# Designing a nanobody against a Streptomyces DUF2742 protein

The target is a DUF2742 domain-containing protein from Streptomyces, or possibly one domain of it.

Target sequence: MASVAPSGVTPGDITGLWASNQVTSLLDGVDGTVPEYGSLEWVQLPPGDPRKVAAVIAAAEEFRRYVLEETWMDELHRRDPEAWHAELAANSYAPQNGTGT

The site lies mainly on helices between target E62 and A89, mixing acidic and hydrophobic side chains, and extends onto neighboring loops.

Starting nanobody: QVQLQESGGGLVQPGGSLRLSCAASGRGFSLDSMGWFRQAPGKGREFVASITGIRGKIDYTDSVKGRFTISRDNAKNTMYLQMNNLKPEDTATYYCARWRAVLEGGVPRPKVHWGQGTQVTVSS

Predicted complex (target, then binder):
Amino acid sequence: MASVAPSGVTPGDITGLWASNQVTSLLDGVDGTVPEYGSLEWVQLPPGDPRKVAAVIAAAEEFRRYVLEETWMDELHRRDPEAWHAELAANSYAPQNGTGT
Amino acid sequence: QVQLQESGGGLVQPGGSLRLSCAASGRGFSLDSMGWFRQAPGKGREFVASITGIRGKIDYTDSVKGRFTISRDNAKNTMYLQMNNLKPEDTATYYCARWRAVLEGGVPRPKVHWGQGTQVTVSS
Repeated sequence: MASVAPSGVTPGDITGLWASNQVTSLLDGVDGTVPEYGSLEWVQLPPGDPRKVAAVIAAAEEFRRYVLEETWMDELHRRDPEAWHAELAANSYAPQNGTGT
Repeated sequence: QVQLQESGGGLVQPGGSLRLSCAASGRGFSLDSMGWFRQAPGKGREFVASITGIRGKIDYTDSVKGRFTISRDNAKNTMYLQMNNLKPEDTATYYCARWRAVLEGGVPRPKVHWGQGTQVTVSS
């Protein structure tokens, strides 16, 4: 995670900034909420409504975060399988009670 | 609410086969990593096999490599464990698990749901 160049800026930081700037530009002077990409509300937006593209960018950023999170767990599993197993056991949801203790 | 339901356990002779299923409910199944763990009486729970959600990377514990195969079917929200050439030391309660890491305060932590377990008994 902290293996970036001396400047401290990662490709992820640059991507996030670009995405934020694009969404801000697209929504300048636009009222209303941005619907979820792929929802009925999104499909019903007119083709030229800037909220269509804004929704796509937001979805892409959410997916990029999921990839980062999975990568972190996968690297832990490779690097230290016992710590990986312990981390899973320690973070079990309560409704499955008998499995995380 | 995420729920996991294992099935397919049973009593089998050494050398036999079983196929375990883990049916999941709730959203986001295709993004979640999943795995099988087992616990024999009087022992701690041990890792058996896993498959990551996004990249689909598969891992096995050494003692089951070549005998067990994990797979998933996202259309059915179901994970499977095909267990071949079963041995008495495979006797255990088998649990499925489903997780995704989440950043909390800058620290990635898994959020894990477990099934109730299904018994596999391999007896000569």

Numbering runs sequentially along each chain rather than by an antibody scheme. All structures and binding effects here are computed, and none is measured. Each variant is built on the baseline, the best design so far, and every swap is in the binder.

## D to T at position 59, P to S at position 110

In CDR2, D59 rests on target H77, near the like charge of D74. In CDR3, P110 nestles against target M73, E87, L88 and N91. What do small hydroxyl side chains do here?

Predicted affinity falls. No reliable pose emerges, so contacts cannot explain the loss.

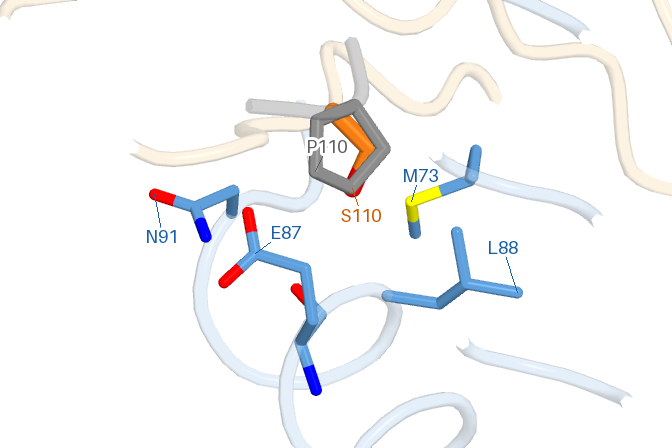
P to S at position 110, with the old side chain gray, the new one orange, and target M73, E87, L88 and N91 blue. Throughout, dashed lines are the polar contacts of just the one model drawn; a bond that most other predictions lack is treated as absent in the text.

## R to Q at position 55, P to I at position 110

R55 in CDR2 hydrogen-bonds to target E70 and T71, while binder P110 sits by target L88 and N91. How do glutamine and isoleucine compare?

The variant is inferior by the score. Q55 keeps both partners, but I110 trades target L88 and N91 for W72, and binder R109 loses its salt bridge to target E87. Removing proline may reseat the loop.

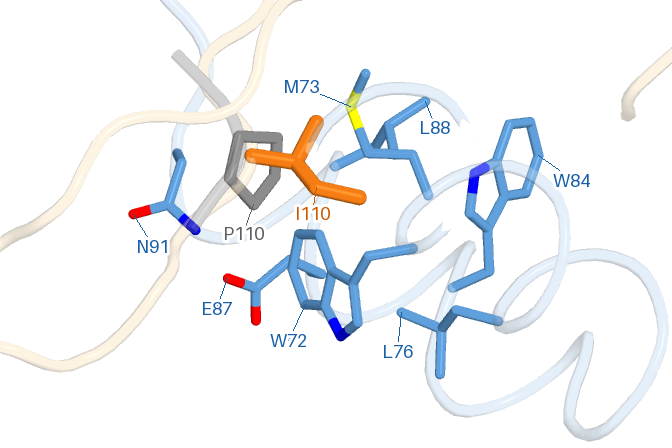
P to I at position 110, with target W72, M73, E87, L88 and N91.

## K to G at position 57, P to L at position 110

K57 in CDR2 forms a salt bridge with target D74, and binder P110 lies against target M73 and L88. What follows from glycine and leucine?

Predicted affinity is far lower, and the pose is uncertain. Losing both a charge pair and proline's rigidity could be responsible.

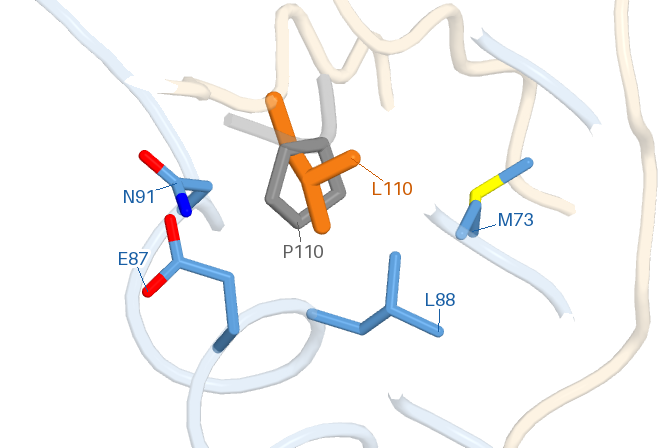
P to L at position 110, with target M73, E87, L88 and N91.

## P to Q at position 110, H to I at position 113

Along CDR3, P110 meets the target around L88, and H113 leans on target Y93. How do glutamine and isoleucine fare?

The pair is predicted to be severely damaging. Without a dependable pose, the cause stays open.

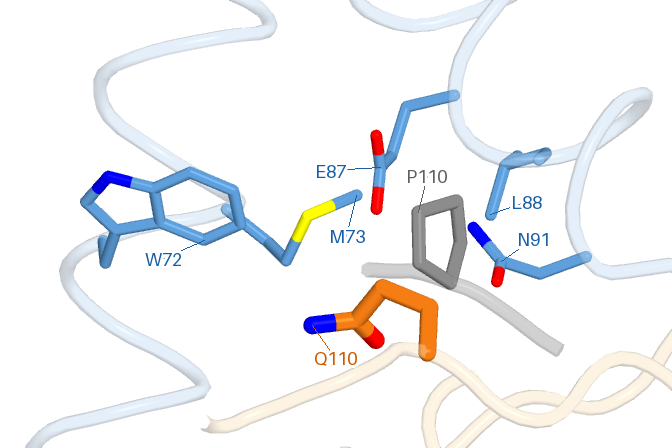
P to Q at position 110, with target W72, M73, E87, L88 and N91.

## V to W at position 112, H to I at position 113

V112 in CDR3 touches target L88 and N91 and pairs backbones with N91 and Y93. Binder H113 also contacts that tyrosine. What do tryptophan and isoleucine change?

Predicted affinity falls steeply. The binder cannot be placed reliably, but tryptophan's bulk might obstruct the backbone pairing.

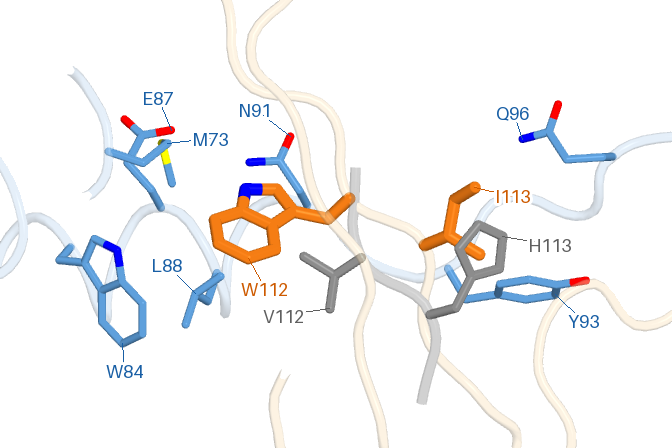
V to W at position 112 and H to I at position 113, with target L88, N91 and Y93.

## P to H at position 110, H to F at position 113

Binder P110 and H113 rest near target L88 and Y93, respectively. What if both positions carry aromatic rings?

This is predicted to diminish binding greatly, and the starting design remains the baseline. There is no trustworthy pose to show why.

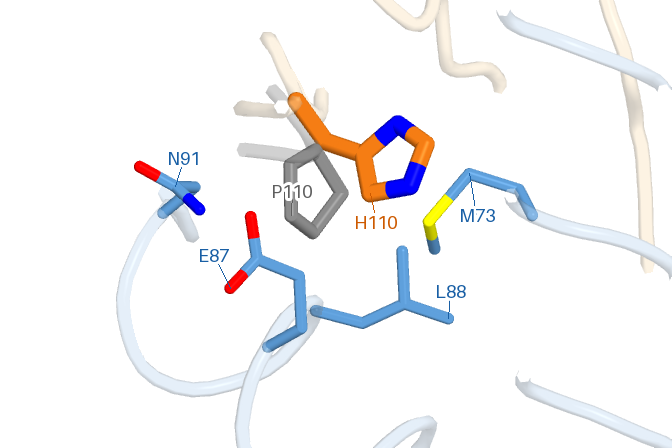
P to H at position 110, with target M73, E87, L88 and N91.

## S to T at position 33, P to I at position 108

S33 in CDR1 grazes target E70, and P108 in CDR3 lies on target W72. What do branched side chains bring?

Predicted affinity rises, and this variant becomes the baseline. I108 reaches target S3 and L76 as well as W72, while T33 only brushes target E70 and M73. Binder D32 gains a hydrogen bond to target Y66. Broader hydrophobic packing may help, though neither swap is tested alone.

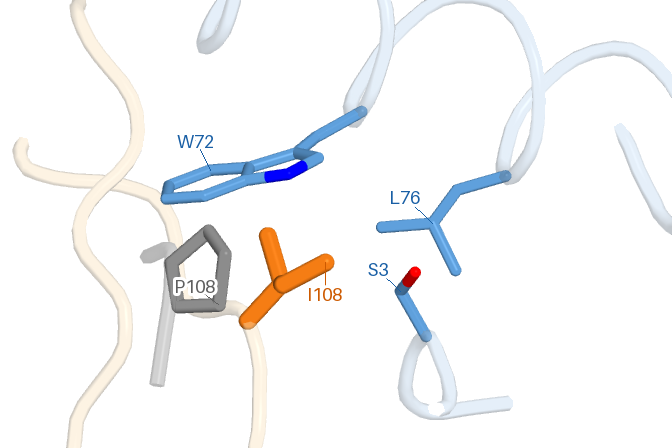
P to I at position 108, with target S3, W72 and L76.

## D to P at position 59, V to S at position 102, R to A at position 109

Binder D59 now hydrogen-bonds to target H77 and H85. In CDR3, V102 skims target R65 and W72, and R109 pairs with target E87. How does the triple swap compare?

Predicted affinity is lower. In a shifted pose, P59 rests on target H77, while S102 and A109 make only faint contact. The lost hydrogen bonds and salt bridge plausibly contribute.

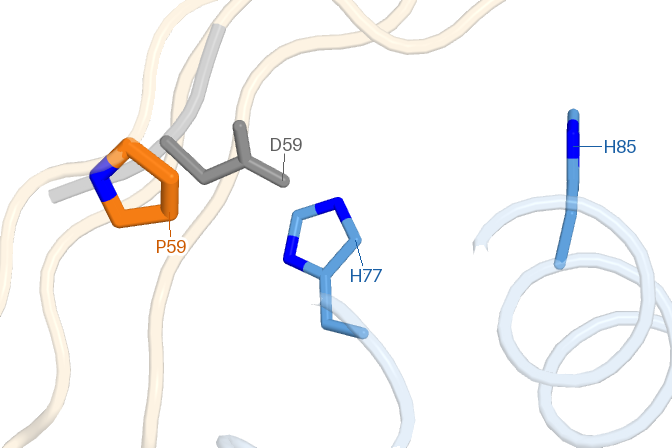
D to P at position 59, with target H77 and H85.

## G to E at position 53, K to D at position 57

In CDR2, the G53 backbone hydrogen-bonds to target E70, and K57 pairs with target D74. What happens when both become acidic?

The variant is far inferior by the score. No convincing pose is found, but repulsion from the target's carboxylates is a reasonable suspect.

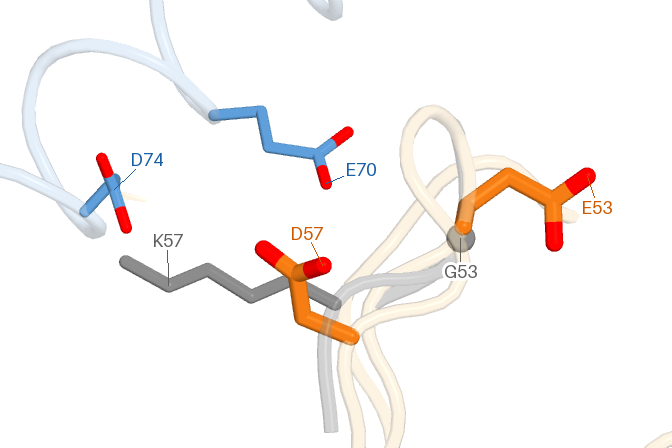
G to E at position 53 and K to D at position 57, with target E70 and D74.

## L to R at position 103, I to V at position 108

Both CDR3 residues contact target W72, and I108 also reaches target S3 and L76. What do arginine and valine do?

The swaps are predicted to be tolerated, with about the same result, so the baseline stays. Both still touch target W72, and V108 keeps target L76 but loses S3. Arginine's hydrocarbon stem may stand in for leucine.

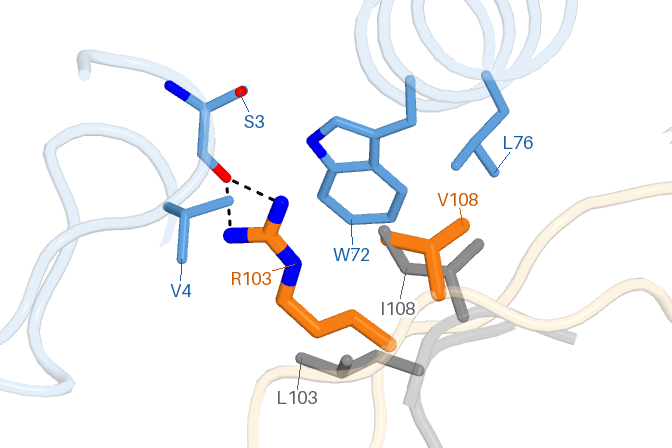
L to R at position 103 and I to V at position 108, with target S3, V4, W72 and L76.

## T to E at position 52, G to H at position 53, R to K at position 55

All three CDR2 residues hydrogen-bond to target E70. R55 also forms a salt bridge with it and bonds to target T71. How does this cluster respond?

Predicted affinity is essentially unchanged, and the swaps are not kept. The backbone bonds to target E70 survive. E52 sits near the negative charges of target E70 and D74, a cost perhaps offset by a new salt bridge from binder K55 to D74.

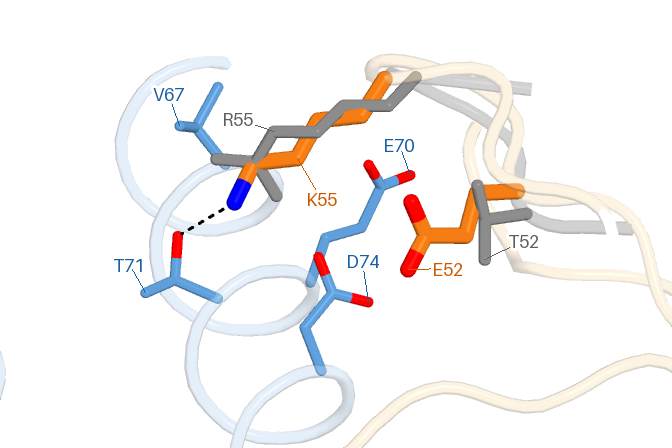
T to E at position 52 and R to K at position 55, with target V67, E70, T71 and D74.

## V to L at position 102, R to G at position 109

Binder V102 lightly touches target R65 and W72, while R109 makes its salt bridge to target E87. Where do leucine and glycine lead?

They are predicted to diminish binding. L102 only grazes target E69, and G109 has no lasting contact. As with alanine at 109, losing the salt bridge may matter in this baseline.

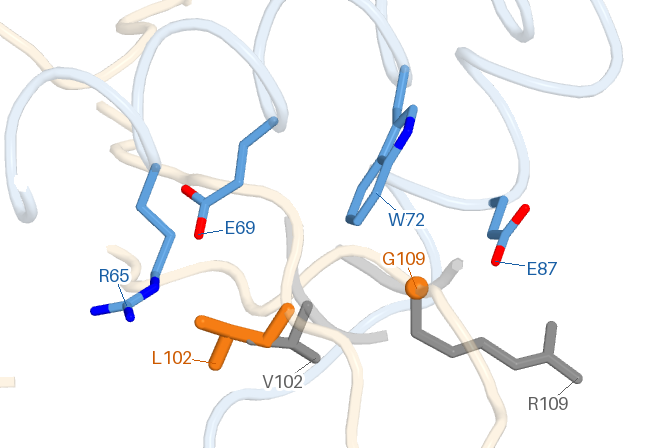
V to L at position 102 and R to G at position 109, with target R65, E69, W72 and E87.

## I to V at position 54, R to P at position 100, G to I at position 106

I54 in CDR2 fits against target F63, Y66, V67 and E70. In CDR3, R100 bonds to target Y66 and E69, and G106 brushes target S3. What comes of changing all three?

Predicted affinity falls sharply. The pose is unresolved, though proline cannot replace arginine's polar contacts and might distort CDR3.

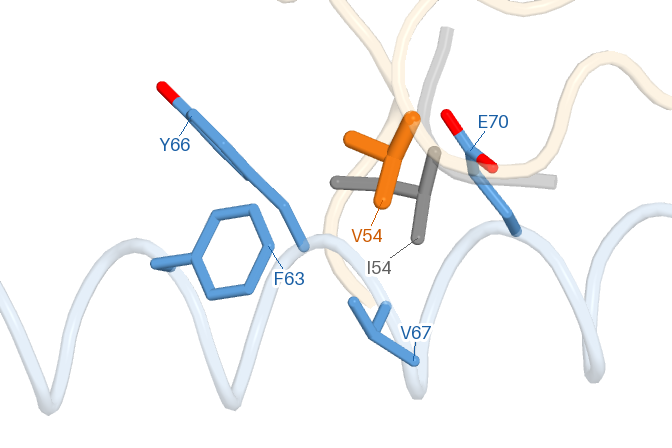
I to V at position 54, with target F63, Y66, V67 and E70.

## L to Y at position 31, W to I at position 99

L31 in CDR1 touches target Y66, and W99 in CDR3 touches target L88. What if one gains an aromatic ring and the other becomes aliphatic?

The combination is predicted to be advantageous and becomes the baseline. Y31 spreads across target E62, F63 and Y66, while I99 retains target L88. Binder R45 and A101 gain hydrogen bonds to target A89 and E69, respectively. Wider helix coverage, a better fit around the smaller residue, or both could explain this.

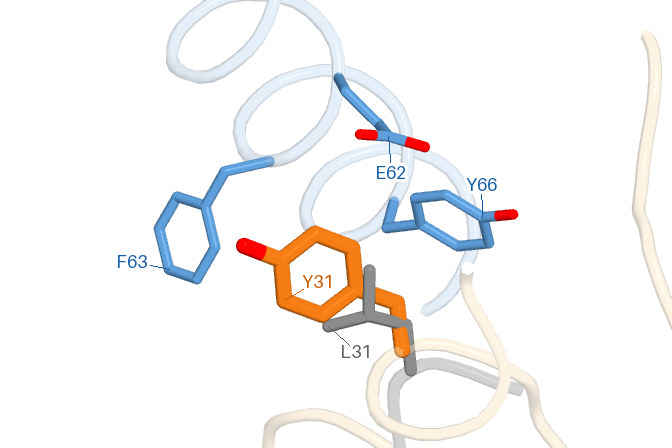
L to Y at position 31, with target E62, F63 and Y66.

## R to P at position 27, I to F at position 54, K to N at position 57

R27 in CDR1 contacts target E36. Binder I54 occupies the patch around target F63, and K57 pairs with target D74. How do their replacements fare?

Predicted affinity is much lower. The pose moves, P27 loses steady contact, and N57 offers target D74 only a hydrogen bond. F54 keeps the same partners, so the lost charge or the displacement may be the cost.

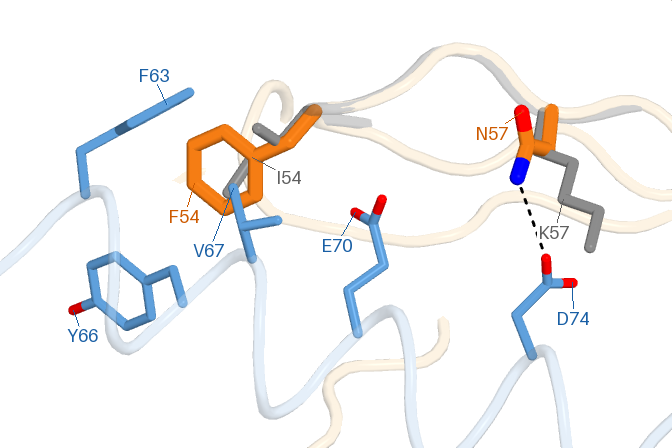
I to F at position 54 and K to N at position 57, with the old binder overlaid on the new pose beside target F63, Y66, V67, E70 and D74.

## G to N at position 28, A to M at position 101, L to P at position 103

G28 in CDR1 skims target Y66. In CDR3, A101 touches target M73 and bonds through its backbone to E69, while L103 lies on target W72. What does this trio of swaps do?

It is predicted to boost binding and is carried forward as the baseline. N28 hydrogen-bonds to target E62 and rests on Y66. M101 extends among target E69, W72, M73 and W84, while P103 has no steady partner. The added contacts probably outweigh those lost, although no swap is isolated.

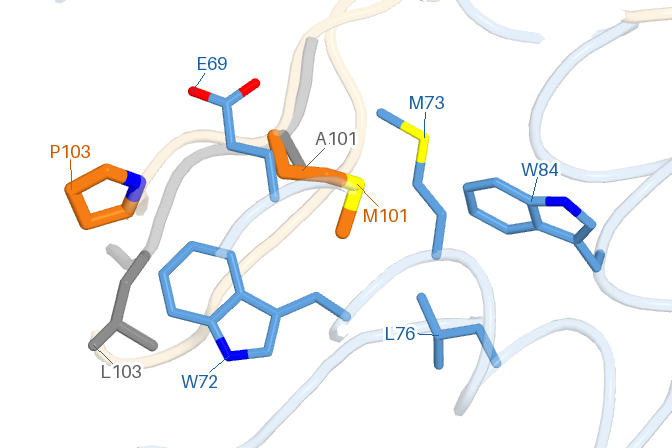
A to M at position 101 and L to P at position 103, with target E69, W72, M73, L76 and W84.

## P to V at position 110, V to D at position 112

Binder P110 now meets target W84, E87 and L88, and V112 meets target L88 and N91. Both backbones bond to N91. What do valine and aspartate change?

The variant is inferior by the score. The pose shifts, leaving V110 with glancing contacts and D112 with none that last. A carboxylate probably suits the nonpolar surface of target L88 poorly.

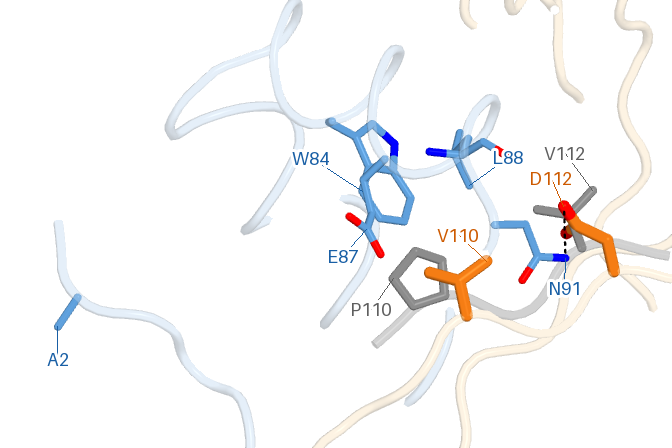
P to V at position 110 and V to D at position 112, with target W84, E87, L88 and N91.

## I to L at position 54, R to S at position 100

Binder I54 covers target F63, Y66 and V67. Binder R100 hydrogen-bonds to target Y66 and forms a salt bridge with E69. How do leucine and serine compare?

They are predicted to be highly damaging, and no pose is reliable. Serine cannot supply the salt bridge, and leucine's different branching may also matter.

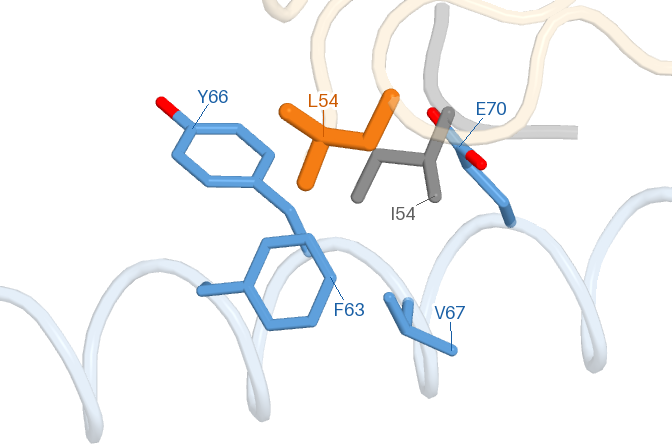
I to L at position 54, with target F63, Y66, V67 and E70.

## G to S at position 53, P to Y at position 110

The backbone of binder G53 bonds to target E70, and P110 sits against target W84, E87 and L88. What happens with larger residues?

Predicted affinity falls a long way. Yet S53 keeps its bond, and Y110 retains its partners while adding target L76 and a hydrogen bond to E87. These local contacts do not explain the result, though some packing is lost elsewhere and the loop may miss proline's rigidity.

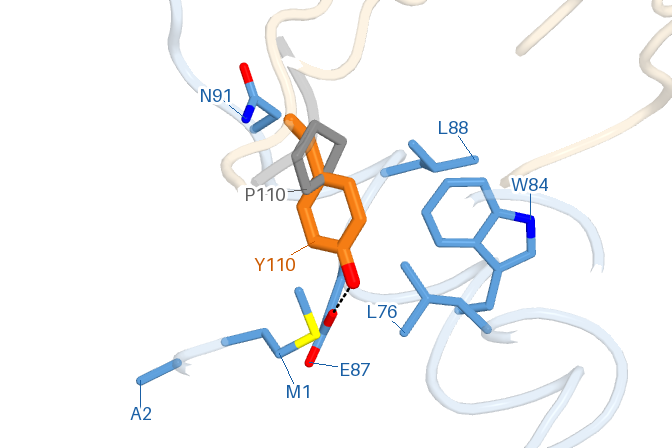
P to Y at position 110, with target L76, W84, E87, L88 and N91.

## What this target wants from a binder

The best design carries N28, Y31, T33, I99, M101, P103 and I108. Its predicted affinity is far higher than the starting design's, and its interface is modelled with confidence.

Final sequence: QVQLQESGGGLVQPGGSLRLSCAASGRNFSYDTMGWFRQAPGKGREFVASITGIRGKIDYTDSVKGRFTISRDNAKNTMYLQMNNLKPEDTATYYCARIRMVPEGGVIRPKVHWGQGTQVTVSS

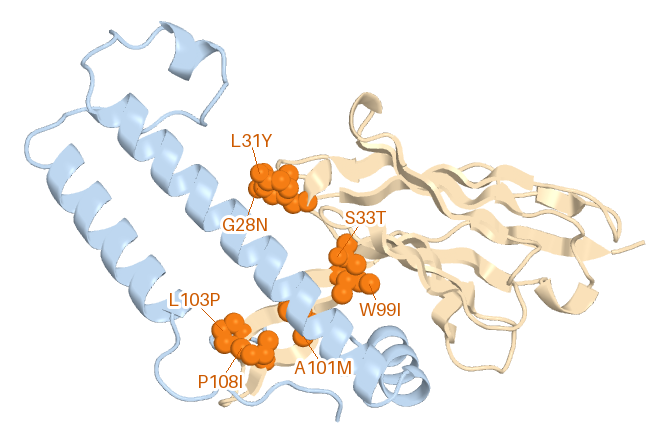
The final complex, with the target pale blue, the binder pale orange, and side chains that differ from the start as orange spheres.

The predictions favor broad packing across the helices: an aromatic residue at binder position 31 and isoleucine at 54 against target F63 and Y66, a long hydrophobic side chain at 101 among target W72, M73 and W84, and a branched one at 108 on W72. Asparagine at 28 adds a bond to target E62. Because all swaps come in groups, these individual preferences are inferences.

They also favor positive partners for the target's acids, with binder K57 facing target D74 and binder R100 facing target E69, while the CDR2 backbone holds target E70. Near target L88, N91 and Y93, they prefer the binder's original P110, V112 and H113.

The changes to avoid are replacing binder P110 or I54, removing the charge at 57 or 100, and putting a bulky or acidic residue at 112. Every variant that includes one of these has lower predicted affinity, even when the new side chain gains contacts.